Side-chain replacements in a minibinder against restriction endonuclease subunit S

The target was a bacterial restriction endonuclease subunit S.

Target sequence: MSKVKWGEYKLIDILKWQSQKEINPLHLSALEDINEKYYPFYGQSTLNNGIISYNRLTHNVLNNPNGKPTILIHSNNQNIVYLETPFYLKDGHGATSVLQCENLNRTNQMFIIAAIDKVIKEKFAYNHKATKIELKKTVIKLPTKNGKPDFDFMESFIAELEAQRIAELTAYLKVSGLDNCKLSGEEVQALQDYESLDFAEFDITDIFDVKNTSNILSSEIVENSGNIPYLCASSENNGVSSYITYDDHYLEKGDCIFIGGKTFVVSYQENDFFSNDSHNLALYLKTCDKSKSKHFYIATCLFKSLNHRYSWGNSISKTKIKNDKISLPMKDDRPNYDVMELLISAIQKLVIKDVVQYADRKIKATKVVTSQKTVSELGGIL

Starting binder sequence: MDFEEFKEYVRRELKVDERKLDRFASRLRGLFEDINRIPISKEFRDLLFEIAVFIWKQNFKEFFEL

Structure prediction before any mutation:
């Protein structure tokens, strides 16, 4: 990136506006043609990537019949959609921009759309719309070669980012022991036998030591100042809003179930952490032989059992949880941790099956792009 | 649960951007079908779906753009 030359480009100089056919949704049934294929019908909504429905309509209202790479930019909300299919478009008096260029493809569009989005989010709003006239004047910065956008660089850059992400995932799977997705005989048996197990209700405080966390207000931290997760009781990013350095007096021990007191977000926190609110709870298993699998099973059960009670304006607390119970498999009057671990291991293997297959496909595709294009360019960039 | 119910559960629990939900949910179709093939009660199958989403949230959410 630091050795790349940047050029400024008006959108009209790099993308070609296509004419568009638009349809009033009230006319869809009259336009139906059973001899046509189903194609997406787009509107300005962000729901479902802008797709209102799939329809088969008379050919004379079809846009992009050859399925060329296309970018849609909606005027009112600046929503940007990429597609490579024929499509129908909702009537909007020509407000949507329909954009193509010869070199556009699925890889380089990620770079180009990010560049467009960066500029138009700052320039346009509901009361200053991204009309065709305004978009044509809009200038974006792109990598340049010989006075033209460098599509090869953009593709190589995106491929390298994907390769780094997949390498991180692959390393995570290997270190975590998650690269085996074949069920063992014991795991199959645990699935088959589960419904015949004995169950009991357990007081949560008999299973866990429950602690209110300390608190650090978000105004008191420096974002990205260290390696320790700062939790904000959000379902986003496993609750982590930033990684910080702070006074160790406030450090909470990991290897616990974390419950957002006001939000009732339930997560497992493997590592030590800082917490944003003393209403949050950390639950520490009383058993000496702790494992992630025990925590995953019980965290699921905690959410399932208590979500109705605490999710709607009734915050959980250390006092309230003393009266709460959960139903768990039982053996010898204790939680049956062995069966919980087998079930989690079995489902975990099913979860990673498609993830591993996805990672393998991406590794192969990235090596092809990287070996063909990036070897000569990486020498200039690294 | 059926696939549309599973998709809505995933959207809610993983906070998937609605613009990306269909693409993301089709990636999980294989997981959905694997769990549905297990010959068990609806109640237990629903628990397995909830476990699967929790595991996905804990282990993989950070590696995917949602």
């Amino acid at each position: 990136m630091s050795k790349v030359k940047w050029g400024e480009y008006k959108l009209i100089d790099i993308l070609k506006w296509q004419s568009q056919k638009e349809i009033n949704p009230l006319h869809l049934s009259a336009l139906e043609d059973i001899n046509e294929k189903y194609y997406p019908f787009y509107g300005q909504s962000t729901l479902n990537n802008g797709i209102i429905s799939y329809n088969r309509l008379t050919h004379n209202v079809l846009n992009n019949p050859n399925g060329k790479p296309t970018i849609l930019i909606h005027s009112n909300n600046q929503n940007i959609v990429y597609l490579e299919t024929p499509f129908y478009l909702k009537d909007g008096h020509g407000a949507t921009s329909v954009l193509q260029c010869e070199n556009l493809n699925r890889t380089n569009q990620m770079f180009i759309i990010a560049a467009i989005d960066k500029v138009i989010k700052e320039k346009f709003a509901y009361n200053h719309k991204a009309t065709k006239i305004e978009l044509k004047k809009t200038v974006i910065k792109l990598p340049t070669k010989n006075g033209k956008p460098d599509f090869d660089f953009m593709e190589s850059f995106i491929a390298e980012l994907e390769a780094q992400r997949i390498a991180e995932l692959t390393a995570y799977l290997k270190v975590s022991g998650l690269d085996n997705c074949k069920l063992s005989g014991e795991e199959v048996q645990a699935l088959q036998d589960y419904e015949s197990l004995d169950f009991a209700e357990f007081d949560i405080t008999d299973i866990f030591d429950v602690k209110n966390t300390s608190n650090i207000l978000s105004s008191e931290i420096v974002e990205n100042s260290g390696n320790i997760p700062y939790l904000c009781a959000s379902s986003e990013n496993n609750g982590v809003s930033s990684y910080i350095t702070y006074d160790d007096h406030y450090l909470e021990k990991g290897d616990c179930i974390f419950i957002g007191g006001k939000t009732f977000v339930v997560s497992y926190q493997e590592n030590d952490f800082f917490s944003n609110d003393s209403h949050n709870l950390a639950l520490y298993l009383k058993t000496c032989d702790k494992s992630k699998s025990k925590h995953f099973y019980i965290a699921t059960c905690l959410f399932k059992s208590l979500n109705h009670r605490y999710s709607w304006g009734n915050s959980i607390s250390k006092t309230k949880i003393k009266n709460d119970k959960i139903s768990l498999p039982m053996k010898d009057d204790r939680p049956n941790y062995d069966v919980m671990e087998l079930l989690i291991s079995a489902i975990q293997k099913l979860v990673i099956k498609d993830v591993v297959q996805y990672a393998d496909r991406k590794i192969k595709a990235t090596k092809v792009v990287t070996s063909q294009k990036t070897v000569s360019e990486l020498g200039g960039i690294l | 649960m059926d696939f549309e119910e599973f998709k809505e559960y995933v959207r809610r629990e993983l906070k998937v951007d609605e613009r990306k939900l269909d693409r993301f949910a089709s990636r999980l179709r294989g997981l959905f079908e694997d769990i549905n093939r297990i010959p068990i009660s609806k109640e237990f199958r629903d628990l397995l779906f909830e476990i699967a989403v929790f595991i996905w949230k804990q282990n993989f959410k950070e590696f995917f753009e949602l």

All structures, and every gain, loss or retention of binding, were computed rather than measured.

The first variant carried D34F in the binder's second helix, where Asp34 lay against target Leu350 and formed a salt bridge with Lys353. It was predicted to bind worse, and the starting design remained the template. Phe34 touched target Leu183 and Leu350, but the added hydrophobic contact apparently did not repay the lost charge pair.

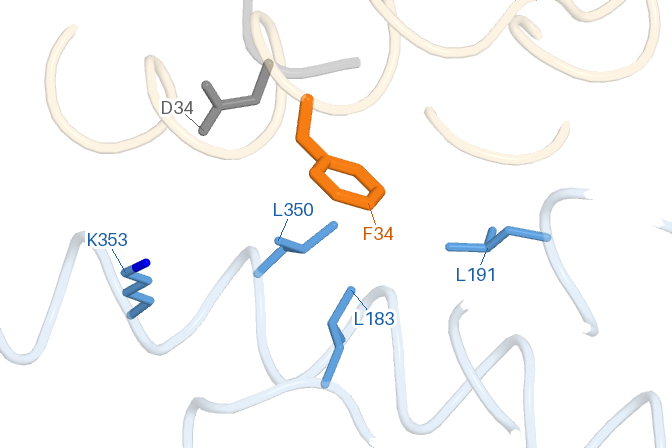
D34F near target Leu350 and Lys353, with the old side chain gray, the new one orange and target residues blue. The close-ups each come from a single predicted structure, whose polar contacts are dashed; the description keeps to bonds found in a majority of the models.

F44R replaced a third-helix ring that rested on target Leu191, Tyr194 and Glu195. This was predicted to strengthen binding, and the variant became the template. Arg44 gave up Leu191, kept the other two and reached Phe199. Arginine probably suited the site because its long stem can lie along aromatic rings while its charge complements nearby Glu195.

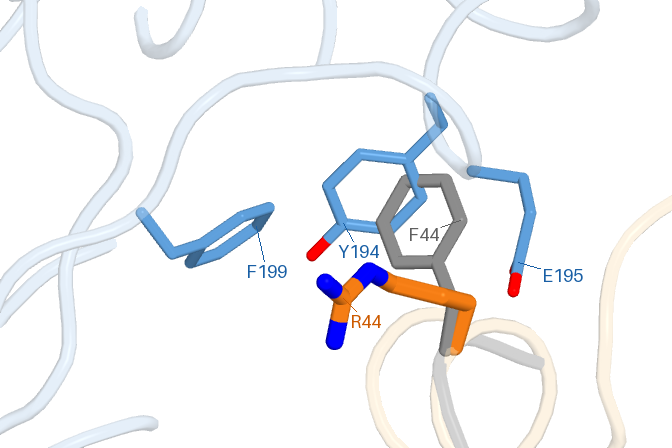
F44R with target Tyr194, Glu195 and Phe199, the old binder overlaid on the new pose.

D22N, L47E and F64L came together. Binder Asp22 had grazed target Thr46 and Leu47, binder Leu47 had touched Cys301, and Phe64 had no lasting partner. Predicted binding was essentially unchanged, so the template stood. Asn22 met target Asn49 and Leu64 stayed free, while Glu47 hydrogen-bonded to Tyr194 and paired with Lys304. These polar gains may have been offset by lost packing, including that of binder Glu50 against Lys304.

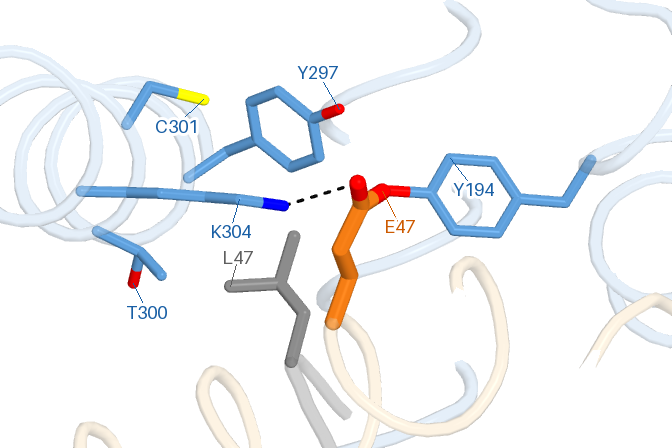
L47E among target Tyr194, Cys301 and Lys304.

I51L altered a third-helix residue nestled among target Tyr297, Thr300, Ile344 and Ile347. By the model, the variant was about as likely to bind, and it was not retained. Leu51 lost only Ile347, suggesting that this largely hydrophobic pocket tolerated a different branching at the same size.

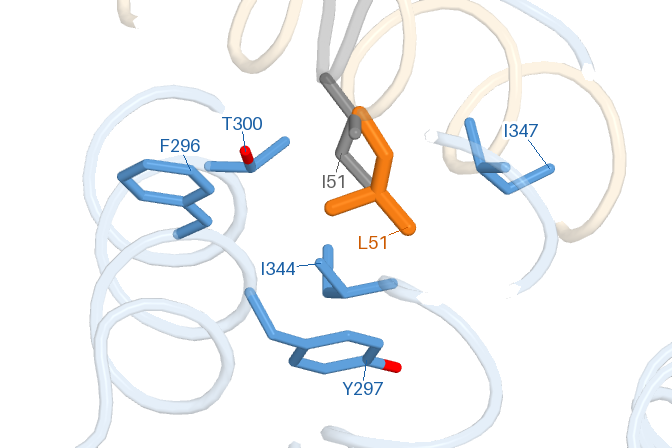
I51L among target Tyr297, Thr300, Ile344 and Ile347.

I51L then reappeared with E13G and I38S. Glu13, in the binder's first helix, had touched target Phe303, and the loop residue Ile38 had touched Leu191. The combination was predicted to diminish binding sharply and was discarded. Neither Gly13 nor Ser38 held a contact. Since I51L alone had been neutral, one or both of these truncations probably did the damage by uncovering hydrophobic target surface.

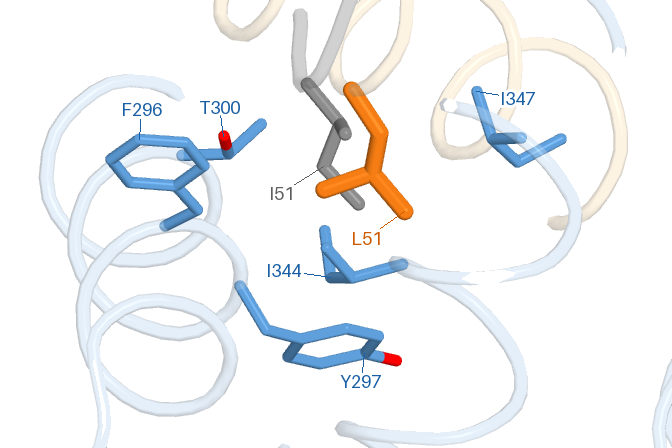
I51L beside target Tyr297, Thr300 and Ile344.

Another variant combined E4W, R27P and Q58G. Binder Glu4 had been free, Arg27 had paired with target Asp354, and Gln58 had touched Tyr268 and Phe296 while hydrogen-bonding to Asn238 and the Tyr268 backbone. Much worse binding was predicted, leaving the template in place. Trp4 reached target Asn48, Pro27 touched Asp354 and Tyr358 without a salt bridge, and Gly58 touched nothing. Besides removing polar bonds, proline and glycine may have destabilized their helices.

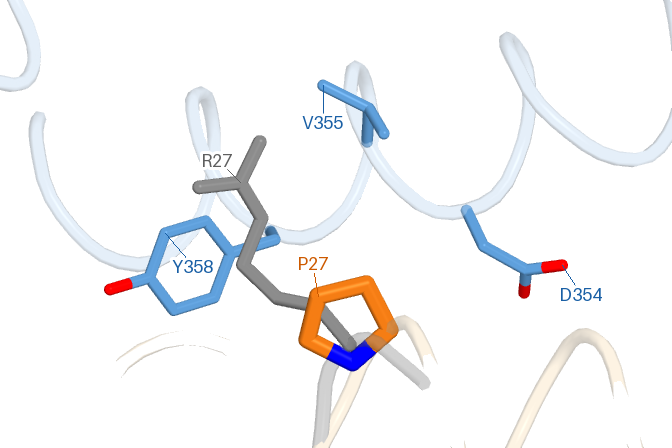
R27P near target Asp354 and Tyr358, the old binder overlaid on the new pose.

E4Y, R19Q, I55Y and L66F followed. Binder Arg19 had brushed target Asn79, third-helix Ile55 had sat against Phe296, Ile347 and Gln348, and terminal Leu66 against Arg165 and Tyr358. The model found this variant far less likely to bind, and it was dropped. Positions 4 and 19 still contributed little, and Phe66 shifted to target Glu162. Both Tyr55 and binder Ile51 lost Ile347, so the bulky ring may have crowded the core, although it was not tested alone.

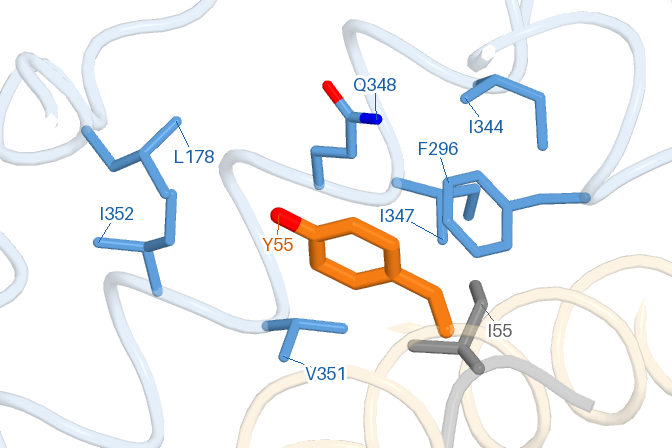
I55Y among target Phe296, Ile347, Gln348 and Val351.

G30R, L48Y and E62V were introduced next. Binder Gly30 had no partner, third-helix Leu48 lay against target Tyr194 and Ile347, and Glu62 skimmed Arg165. Together they were predicted to boost binding, and all three entered the template. Arg30 formed a salt bridge with target Asp354, and Val62 met Tyr172. Tyr48 kept leucine's partners, added Leu191 and Leu343, and hydrogen-bonded to the Leu191 backbone, apparently filling the hollow more completely. Any of the three could have contributed.

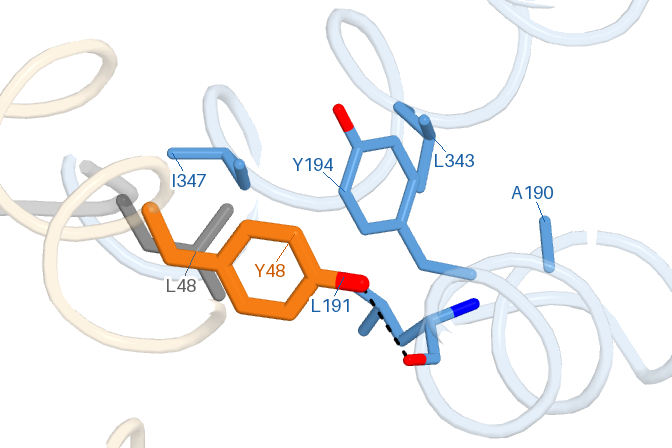
L48Y among target Leu191, Tyr194, Leu343 and Ile347.

A further variant carried E13Q, V16L, L47M and L66V. In the template, Glu13 touched target Phe303, Val16 was free, Leu47 met Tyr194 and Tyr297, and Leu66 met Arg165 and Leu169. It was predicted to bind better and became the new template. Gln13 kept Phe303, Leu16 stayed free, and Val66 touched Leu169 and Tyr358. Flexible Met47 added Thr300 and Cys301 to leucine's contacts, a plausible but unisolated source of the gain.

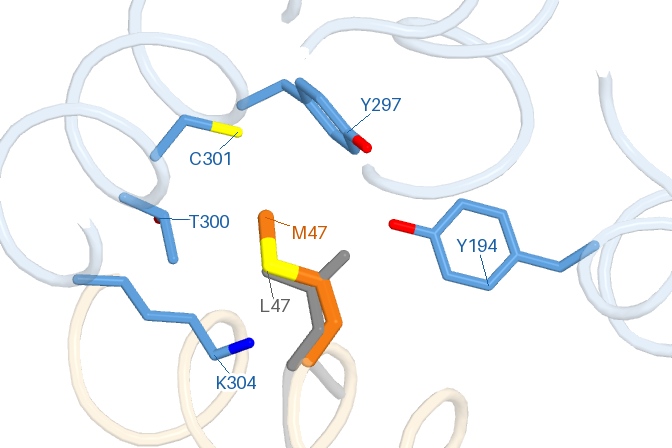
L47M among target Tyr194, Tyr297, Thr300 and Cys301.

Y9W, Y48S, E50D and F63P were made together. Binder Tyr9 had grazed target Phe303, Tyr48 had filled the hollow by Leu191, Glu50 had touched Lys304, and fourth-helix Phe63 had covered Val351, Ile352 and Val355. The set was predicted to weaken binding and was not kept. Asp50 paired with Lys304, but Trp9 and Pro63 held no contacts and Ser48 only brushed Tyr194 and Ile347. One salt bridge probably could not make up for two well-packed rings.

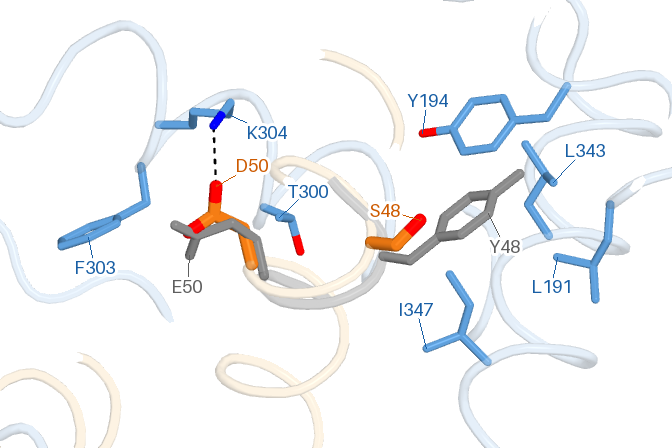
Y48S and E50D near target Tyr194, Lys304 and Ile347.

D34N, F54L and Q58L altered the binder's salt bridge to target Lys353, the ring against Ser267, Phe296 and Ala299, and the amide bonded to the Tyr268 backbone, respectively. Predicted binding was worse, so the template stayed. Asn34 lost contact, Leu54 traded Ser267 for Thr300, and Leu58 touched Ser267 and Phe296 without hydrogen bonding. The missing polar bonds may have mattered, consistent with earlier replacements at 34 and 58.

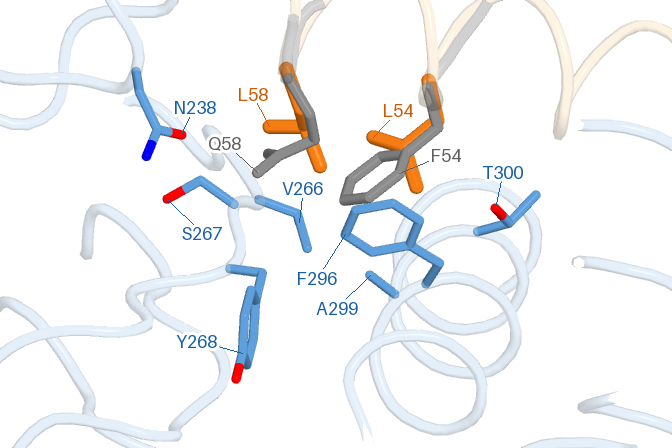
F54L and Q58L near target Ser267, Tyr268 and Phe296.

R19E reversed a second-helix charge that only skirted target Asn79, Ile80 and Asp117. The model predicted no appreciable change in binding, and Arg19 was retained. Glu19 had no lasting contact, suggesting that the position was too peripheral for charge to matter.

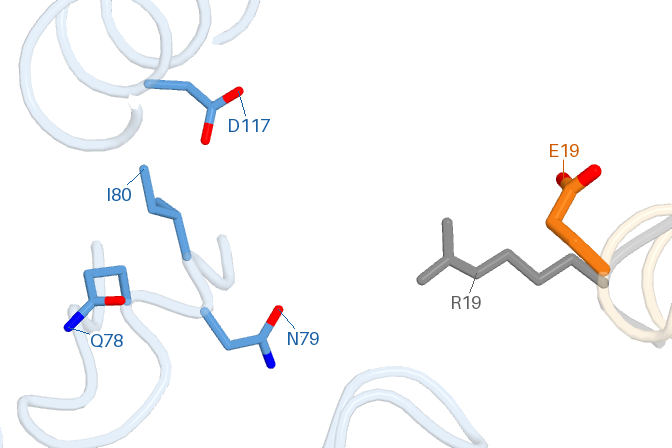
R19E near target Asn79, Ile80 and Asp117.

E18R, M47V, F54K and V66F were also combined. Binder Glu18 had grazed target Thr46, Met47 and Phe54 had covered the surface around Phe296 and Tyr297, and Val66 had touched Leu169 and Tyr358. This variant was less likely to bind, by the model, and was set aside. Arg18 was free, Val47 touched only Tyr194 and Lys304, Lys54 only Thr300, and Phe66 only Leu169. Reduced hydrophobic coverage probably outweighed the salt bridges gained by binder Arg27 and Glu50.

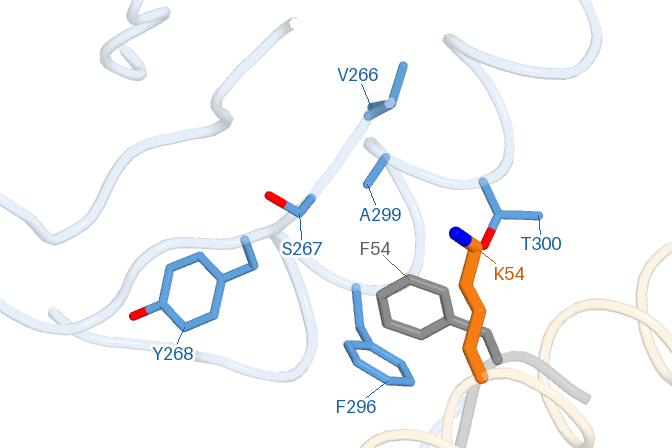
F54K near target Phe296, Ala299 and Thr300.

The best design carried E13Q, V16L, G30R, F44R, L47M, L48Y, E62V and L66V, and was predicted to bind far better than the start, with a confidently modelled interface.

Final binder sequence: MDFEEFKEYVRRQLKLDERKLDRFASRLRRLFEDINRIPISKERRDMYFEIAVFIWKQNFKVFFEV

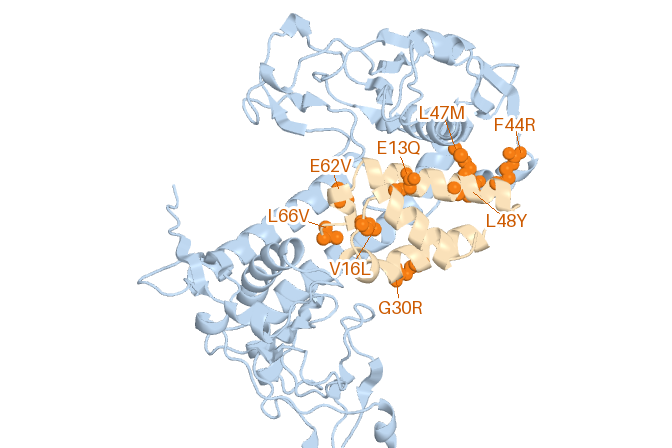
The final complex, with the target pale blue, the binder pale orange and the changed side chains as orange spheres.

Overall, the predictions favored a hydrophobic third helix against target Tyr194, Phe296, Tyr297 and Ile347, with methionine at binder position 47, tyrosine at 48, isoleucine or leucine at 51, phenylalanine at 54 and isoleucine at 55. Binder Ile38 and Phe63 extended this coverage to target Leu191 and Val351. Around that core, the predictions favored complementary polar groups on the binder: Arg44 beside Glu195, Asp34 opposite Lys353, Arg27 and Arg30 near Asp354, and Gln58 at the Tyr268 backbone. Only the preferences at 34 and 44, and the tolerance at 19 and 51, rested on single replacements. The changes to avoid, by the model, were shortening well-packed side chains, removing the charge at 34, enlarging position 55, and placing proline or glycine at helical contact sites.